The target is a DUF2188 domain-containing protein from Rhodanobacteraceae.

Target sequence: MSLVRIFILHPSQPGGHWHVSEQGRDGESYKDGLVAMHAACDRARALEEMGFDVQVRQEGADGTWQIIRE

Starting antibody Fv, its heavy (HC) and light (LC) chains each numbered sequentially: VH: EVQLQESGPGLVKPSETLSLTCTVSGFQLNGFWYSWVRQPPGKGLEWLGVMFFGGGTEYNSVFKSRLTISKDNSKNQVSLKLSSVTAADTAVYYCARINIFRPENNYWGQGTLVTVSS VL: DIVLTQSPDSLAVSLGERATINCRASESLILHGYNYLHWFQQKPGQPPKLLIYRASKRKSGIPDRFSGSGSRTDFTLTISSLQAEDVAVYYCHQGLRLPLTFGGGTKVEIK

Here is the predicted structure of the unmutated complex.
Amino acid sequence: MSLVRIFILHPSQPGGHWHVSEQGRDGESYKDGLVAMHAACDRARALEEMGFDVQVRQEGADGTWQIIRE
Amino acid sequence: EVQLQESGPGLVKPSETLSLTCTVSGFQLNGFWYSWVRQPPGKGLEWLGVMFFGGGTEYNSVFKSRLTISKDNSKNQVSLKLSSVTAADTAVYYCARINIFRPENNYWGQGTLVTVSS
Amino acid sequence: DIVLTQSPDSLAVSLGERATINCRASESLILHGYNYLHWFQQKPGQPPKLLIYRASKRKSGIPDRFSGSGSRTDFTLTISSLQAEDVAVYYCHQGLRLPLTFGGGTKVEIK
């Protein structure tokens, strides 16, 4: 029923951490962008198995946002 | 019909810069991560680096001081430059699209051989 | 960096017999219950071709004689009945974190 949004935030500075949050709540930080992507996708799959509609959004290095396609 | 195709000069002189392009068709360039991988003749695969959404990059530390990955959205191309080449840089160079959600939908170019020789 | 160690470096197997290739990772490849270990086949003059993803999932179109098993740090690719077209070099690959790394490869030949 409800749409759950998961956000992947690009590091704000070189060498910084990636952040993954759900619905704007405090999330988790990751040193590695690929690990951050895995974490977001794995959470999205788990939520979909529970019956939620899920949208994963990734921030680009240039500050733009894209919805990640399944 | 997603396709990636590497192109560039097949022969590069020592100390010069190796410059390759990966032309992408069948999808939008800007929505994906792209990786460069190389393979010296008769040897294994070496990951060189990746480009993220929006043009950020991460490089293999072995190559970081000599390596630049860039994009040109108007031409749907991702480019690789490797400076100060030696014979050890002779290899087949591949570009690949990374799909995190669907790793079964990996796409590799056919590769292009670059020989570093006088 | 995650180091992947393949064994053996080369393997000669008679047609119709089993080929077994091992890959050991220097760190666990599990995240959220998924093993981010993949297997590629490479024939001369061709790019690597994905066979098995996430340790055990066979890519669509890959014959069922190919199977993957293992978890965390120890993984196996099995070809249950070797065919002539299976002569190739096989690589394990970790897709968990950067830098991406590959095993050294296992060359499979017909005995």

All structures and binding effects described here were computed, not measured.

## Round 1: CDR-H1 and two light-chain loops

When HC Q28H, LC L31H and LC L100F went into the starting design, predicted affinity fell sharply. LC Leu31 had rested against target His38, LC Leu100 grazed target Leu34, and HC Gln28 had no lasting partner. The variant could not be placed reliably, leaving the cause unclear, and the starting design remained the parent.

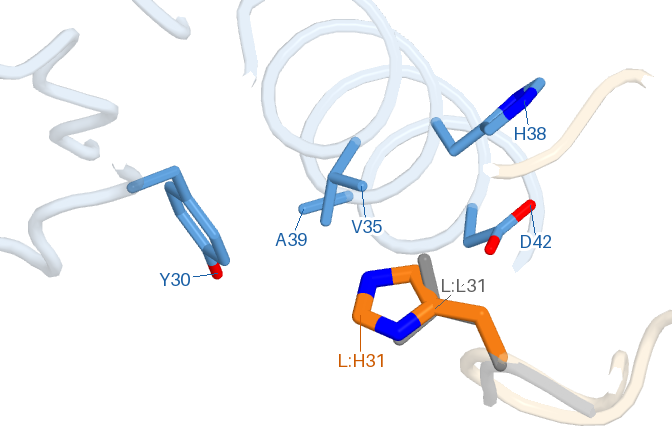
LC L31H overlaid on the parent's pose, with the old side chain gray, the new one orange, and target residues including Val35, His38 and Ala39 blue. Each close-up shows one of several predicted models, with close polar atoms joined by dashes; the description keeps to bonds found in a majority of the models.

## Round 2: CDR-H2, H3 and L3

For HC G54R, HC F101V and LC L96A, computed binding was much lower. HC Phe101 had lain against target Cys41 and Glu70, HC Gly54 skimmed target Gly60 to Asp62, and the LC Leu96 backbone hydrogen-bonded to target His38. Valine may have been too short or arginine too bulky, but no dependable pose emerged to support either reading.

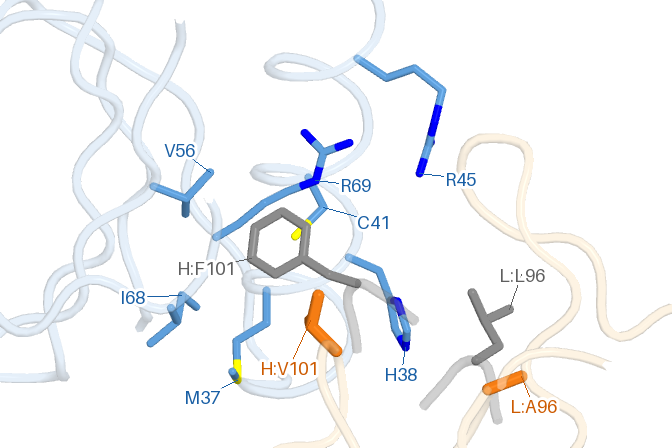
HC F101V and LC L96A, with target His38, Cys41 and Arg45.

## Round 3: HC position 100

Scoring placed HC I100A above the parent in predicted binding, and it was carried forward. The isoleucine had touched Leu34, Met37 and His38 on the target helix, whereas alanine kept only Met37. Since this mutation came alone, the gain was its own. The lost contacts do not explain it, though a branched side chain may have crowded the helix.

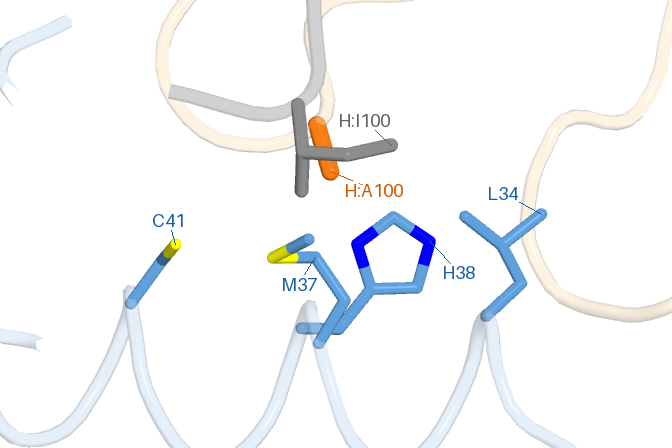
HC I100A beside target Leu34, Met37, His38 and Cys41.

## Round 4: Two glutamates

With HC F52E and HC P103E, modelled association improved, and both joined the parent. HC Glu52 lay against target Trp18 as the phenylalanine had. HC Glu103 came just within reach of target His38 and Arg45, where proline had made no stable contact, and HC Gly54 gained a main-chain hydrogen bond with target Asp62. An acid near that arginine plausibly helped, but neither mutation was tested alone.

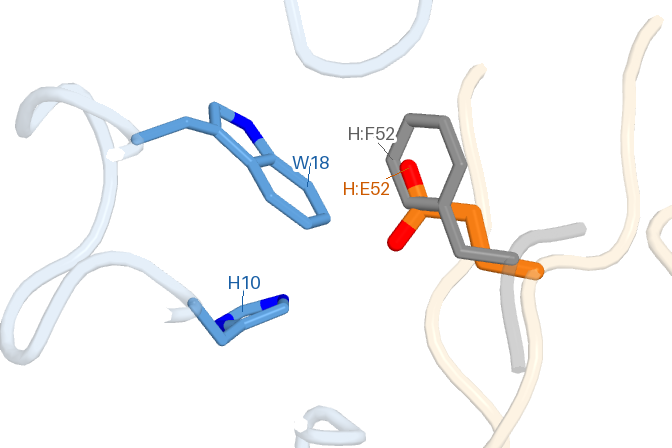
HC F52E beside target His10 and Trp18.

## Round 5: LC positions 36 and 98

Putting LC Y36W and LC L98I into the binder made predicted affinity drop steeply. LC Tyr36 had leaned on target His38 and hydrogen-bonded to Asp42, while LC Leu98 covered target Asp32 and Leu34. Tryptophan is larger and lacks the hydroxyl, and isoleucine branches nearer the backbone. Either could have spoiled the fit, but the variant had no trustworthy pose.

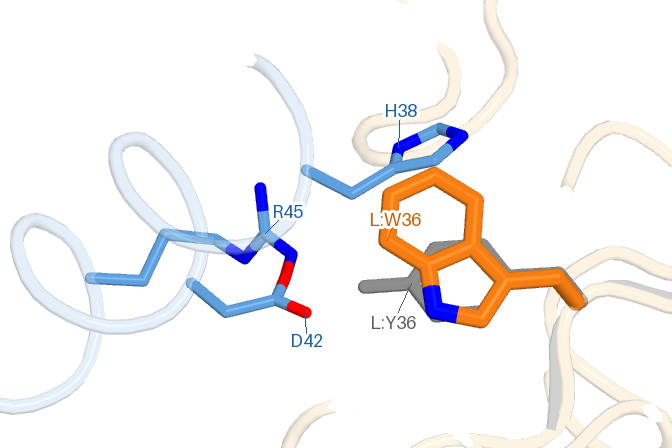
LC Y36W overlaid on the parent's pose, with target His38, Asp42 and Arg45.

## Round 6: Two glycines

For HC G31Q and HC G54H, computed binding was steady, and the parent stayed. HC Gln31 preserved the backbone hydrogen bond to target Gln58. HC His54 exchanged the main-chain bond with target Asp62 for packing against His10, Trp18 and Ala61, while HC Trp33 lost its bond to target Gln58. Gains and losses may have cancelled.

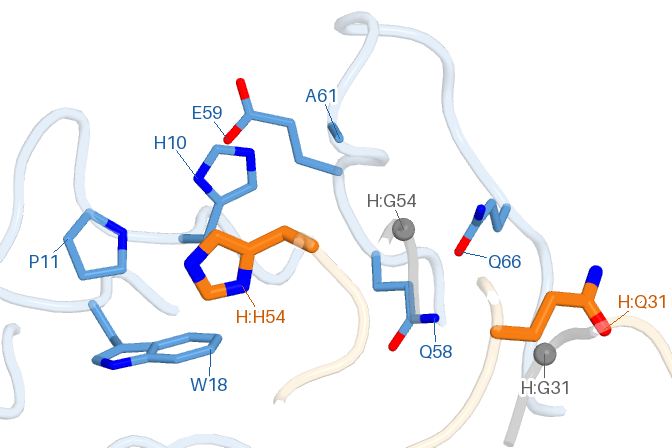
HC G54H and G31Q, with target His10, Trp18, Gln58 and Ala61.

## Round 7: CDR-H1 and L1

The predictions put HC N30E, HC W33N and LC H32I together far below the parent. HC Asn30 and LC His32 had been marginal, but HC Trp33 had spanned target Trp18, Gly33, Leu34 and Met37 and hydrogen-bonded to Gln58. Removing the indole from that nonpolar patch was the likeliest cause, although the variant's placement was too uncertain to check.

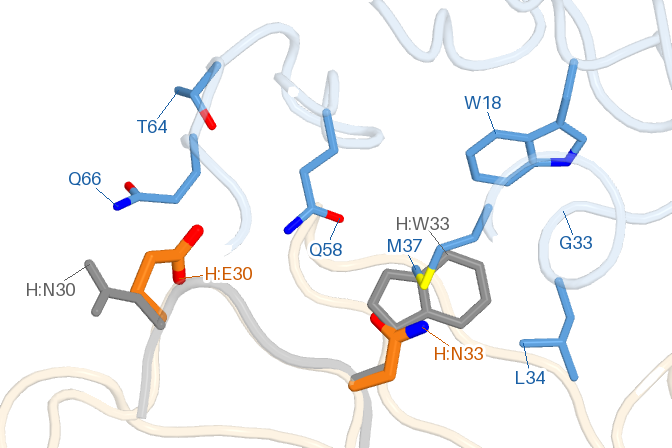
HC W33N and N30E overlaid on the parent's pose, with target Trp18, Leu34, Met37 and Gln66.

## Round 8: LC position 98

With LC L98T, modelled association seemed to hold, and the parent kept its leucine. Threonine retained the backbone hydrogen bond to target Asp32 and added one through its hydroxyl, but gave up packing on target Leu34. The polar contact apparently stood in for the nonpolar one.

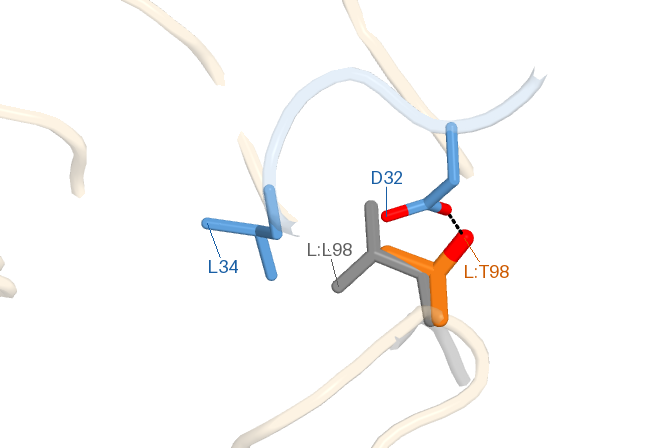
LC L98T beside target Asp32 and Leu34.

## Round 9: Across the heavy-chain loops

When HC G31S, HC E52A and HC A100S were introduced, predicted affinity fell heavily. HC Ala52 no longer reached target Trp18, HC Ser100 lost alanine's contacts with target Met37 and Arg45, and HC Ser31 lacked the backbone bond to target Gln58. The whole pose shifted, and HC Trp33 lost its hold on target Trp18 and Gln58, so no single mutation could be blamed.

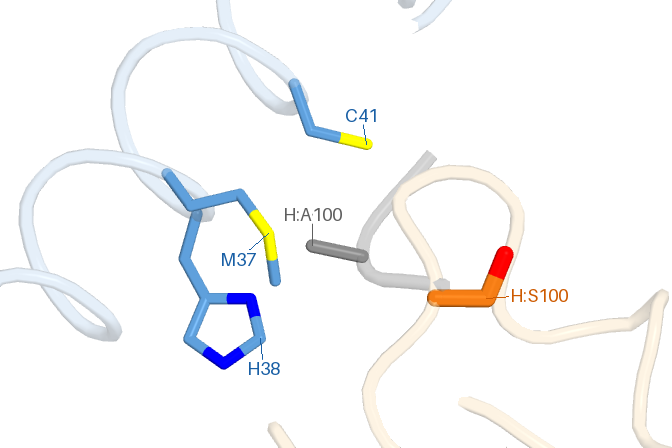
HC A100S beside target Met37, His38 and Cys41.

## Round 10: Two phenylalanines and an arginine

For HC F53S, HC F101Q and LC R97V, computed binding was lower. HC Phe53 had covered the target strands at Gln58 to Gly60 and Thr64 to Gln66; serine offered only a main-chain bond to target Ala61. HC Gln101 still touched target Cys41, and LC Val97 still touched target Asp32, so the uncovered strands were the most plausible cost.

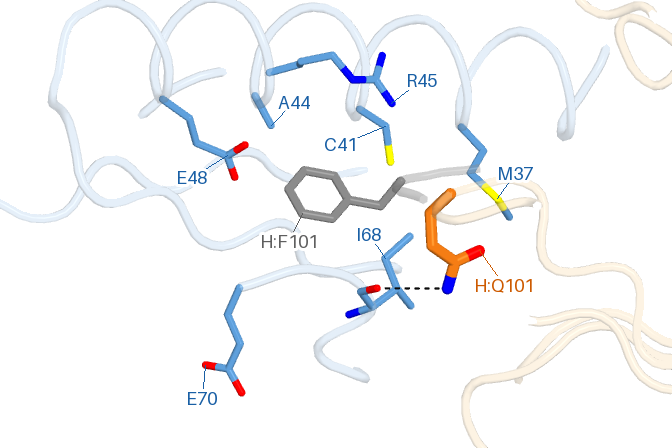
HC F101Q among target Met37, Cys41, Arg45 and Ile68.

## Round 11: CDR-H3 and L3

Scoring of HC A100Y with LC L98R placed predicted binding far below the parent's. No convincing complex was found. HC Ala100 had sat against target Met37, and LC Leu98 against target Asp32 and Leu34. Given the benefit of trimming HC position 100 in round 3, tyrosine was probably too large there, though the arginine may have contributed.

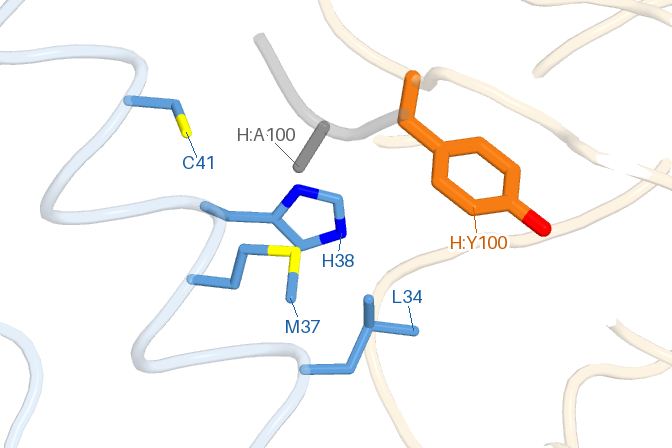
HC A100Y overlaid on the parent's pose, with target Leu34, Met37 and His38.

## Round 12: CDR-H1 and L3

With HC F32Q and LC L98K, modelled association deteriorated. HC position 32 had no persistent target contact before or after. LC Lys98 kept leucine's contacts and added a salt bridge to target Asp32, while LC Arg97 lost its packing there. The contacts gave no clear explanation, and a new salt bridge was no guarantee of improvement.

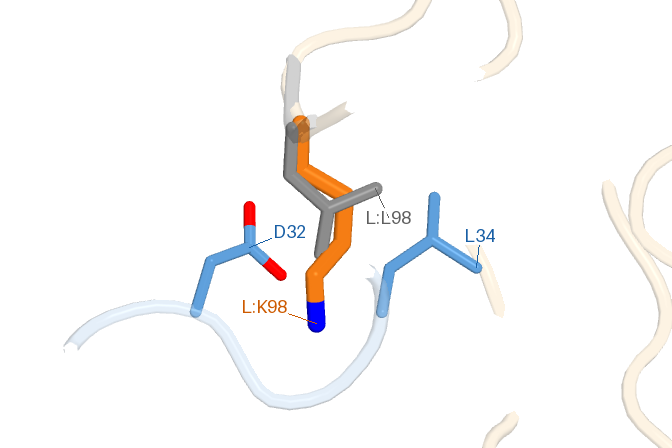
LC L98K beside target Asp32 and Leu34.

## Round 13: CDR-H2, L1 and L3

Introducing HC E52D, LC H32F and LC G95N lowered predicted affinity. LC Phe32 met target His38, Ala39 and Asp42, engaging the helix more than histidine had, and LC Asn95 kept the backbone bond to target His38. However, the shorter HC Asp52 only brushed target Trp18, and HC Trp33 let go of target Trp18 and Gln58. Those losses may have outweighed the new packing.

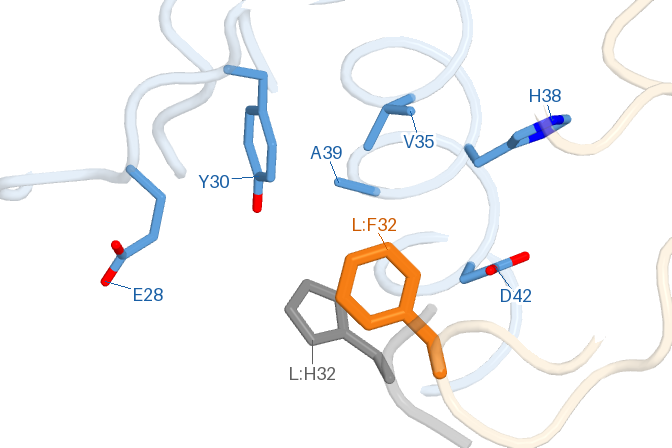
LC H32F near target His38, Ala39 and Asp42.

## Round 14: LC positions 36 and 95

For LC Y36F and LC G95K, computed binding was weaker. Both positions kept their contacts with target His38, but phenylalanine had no hydroxyl to offer target Asp42. Depriving that carboxylate of a donor was a reasonable explanation, although the lysine's bulk and charge could also have mattered.

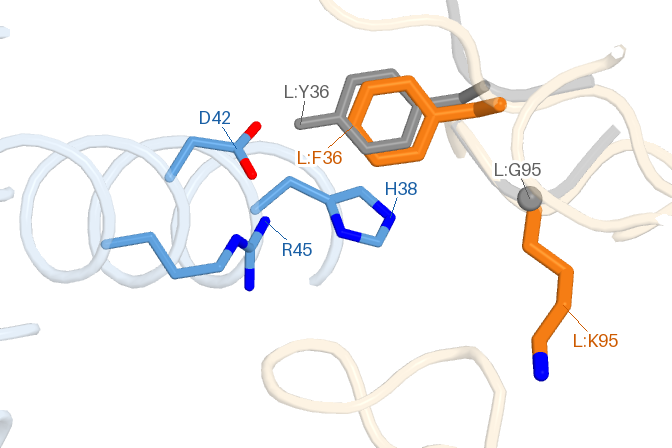
LC Y36F and G95K, with target His38, Asp42 and Arg45.

## Round 15: Neighbours in CDR-H2

The predictions placed HC E52D with HC F53I level with the parent, which was retained. HC Asp52 again only grazed target Trp18, and HC Ile53 covered a smaller patch at target Gln58, Gln66 and Ile68. New contacts from HC Gly31 to target Arg69 and from HC Phe32 to target Glu70 may have compensated. In this setting, HC position 53 did not need an aromatic ring.

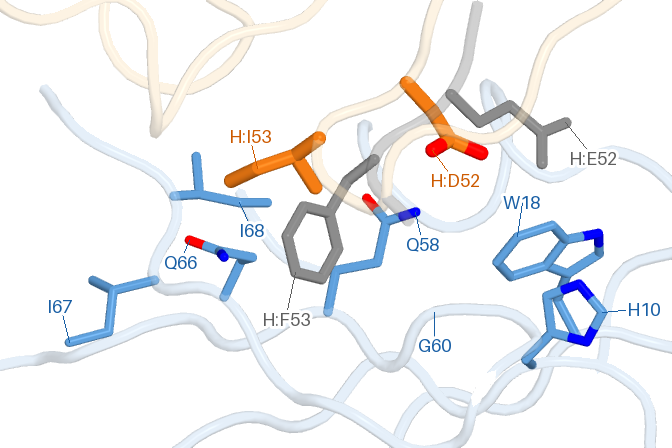
HC F53I and E52D, with target Trp18, Gln58, Gln66 and Ile68.

## Round 16: HC positions 33 and 53

With HC W33V and HC F53M, modelled association deteriorated badly. The rings covering target Trp18, the start of the helix and the strands were gone, and no reliable pose remained. Because an aliphatic residue had just been tolerated at HC position 53, suspicion fell mainly on losing the tryptophan, as in round 7.

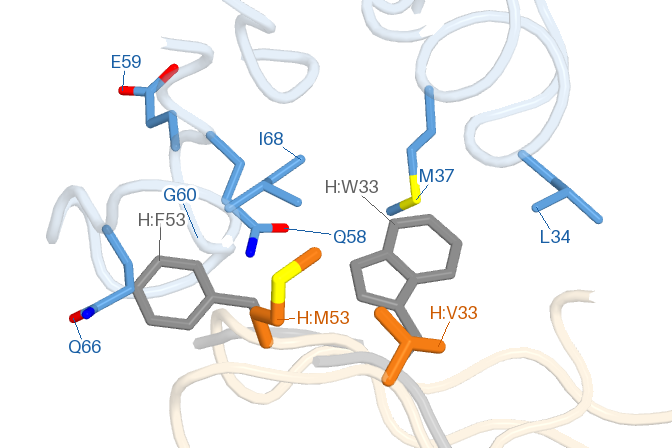
HC F53M and W33V overlaid on the parent's pose, with target Leu34, Met37, Gln58 and Gln66.

## Round 17: HC position 98 and LC position 97

When HC I98P and LC R97Q went in, predicted affinity fell. HC Pro98 lost isoleucine's faint contact with target Leu34, and LC Gln97 only skimmed target Asp32, where arginine had packed. Removing a positive charge beside that acid may have hurt, or proline may have distorted the base of CDR-H3.

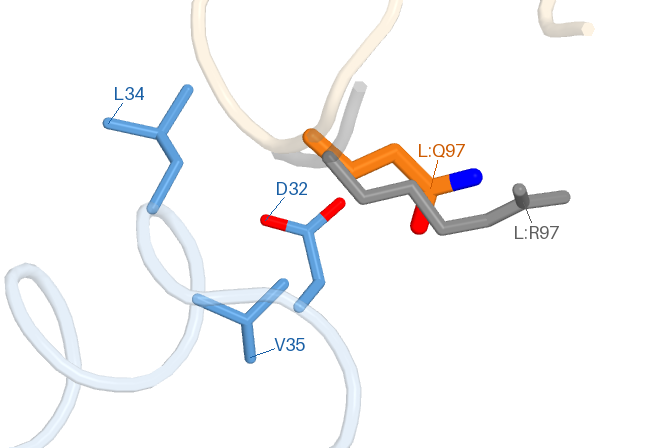
LC R97Q near target Asp32, Leu34 and Val35.

## Round 18: CDR-H1, H3 and L1

For HC G31S, HC F101R and LC Y34S, computed binding was higher, and all three were kept. HC Phe101 had rested on target Cys41, Ala44 and Arg45. Arginine preserved the backbone bond to target Arg45, packed against Cys41, Val56 and Ile68 to Glu70, and formed salt bridges with Glu48 and Glu70. Its aliphatic stem and charged tip appeared to suit a nonpolar patch edged with acids.

HC Ser31 hydrogen-bonded to target Gln66, replacing glycine's backbone bond to Gln58. LC Ser34 replaced tyrosine's packing on target Asp42 with a hydrogen bond, as LC Tyr36 lost its own bond there. The arginine was the most conspicuous change, but the gain belonged to the combination.

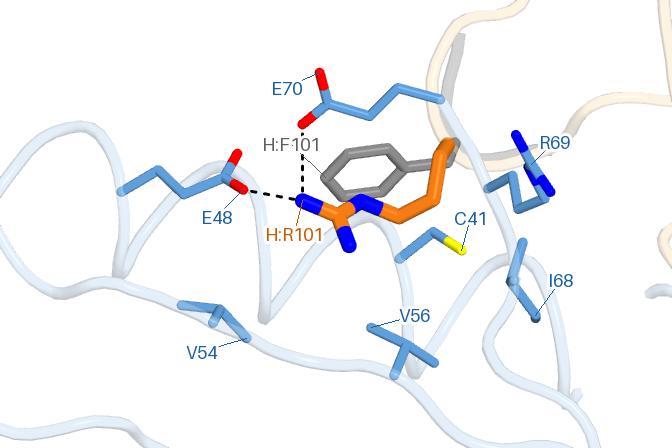
HC F101R among target Cys41, Glu48, Val56, Ile68 and Glu70.

## The resulting design

The best design carried HC G31S, F52E, I100A, F101R and P103E with LC Y34S. It was predicted to bind far better than the start, with a confidently modelled interface.

Final sequence: VH: EVQLQESGPGLVKPSETLSLTCTVSGFQLNSFWYSWVRQPPGKGLEWLGVMEFGGGTEYNSVFKSRLTISKDNSKNQVSLKLSSVTAADTAVYYCARINARREENNYWGQGTLVTVSS VL: DIVLTQSPDSLAVSLGERATINCRASESLILHGSNYLHWFQQKPGQPPKLLIYRASKRKSGIPDRFSGSGSRTDFTLTISSLQAEDVAVYYCHQGLRLPLTFGGGTKVEIK

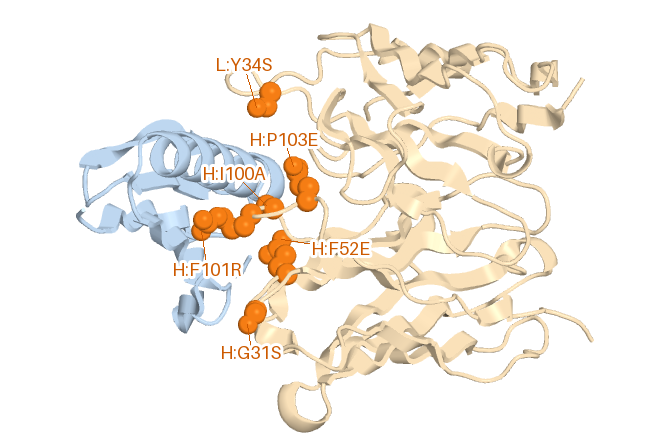
The whole final complex, with the target pale blue, the binder pale orange and the mutated side chains as orange spheres.

## What this target wants

The predictions favored tryptophan at HC 33 over target Trp18, Leu34 and Met37, a sizeable hydrophobic residue at HC 53 on the target strands, and a small alanine at HC 100 against the helix. In combination with other mutations, they also favored glutamates at HC 52 and 103, serine at HC 31, and arginine at HC 101 reaching target Glu48 and Glu70.

On the light chain, they favored LC Tyr36 and the LC Gly95 backbone against target His38, and a hydroxyl at LC 34 or 36 for target Asp42. Beside target Asp32, they favored keeping LC Arg97, with leucine or threonine at LC 98.

Variants fared worse when they replaced HC Trp33 or LC Tyr36, put serine at HC 53, put serine or tyrosine at HC 100, or placed a positive charge at LC 98. These are the changes to avoid, with the caution that each was tested only alongside other mutations.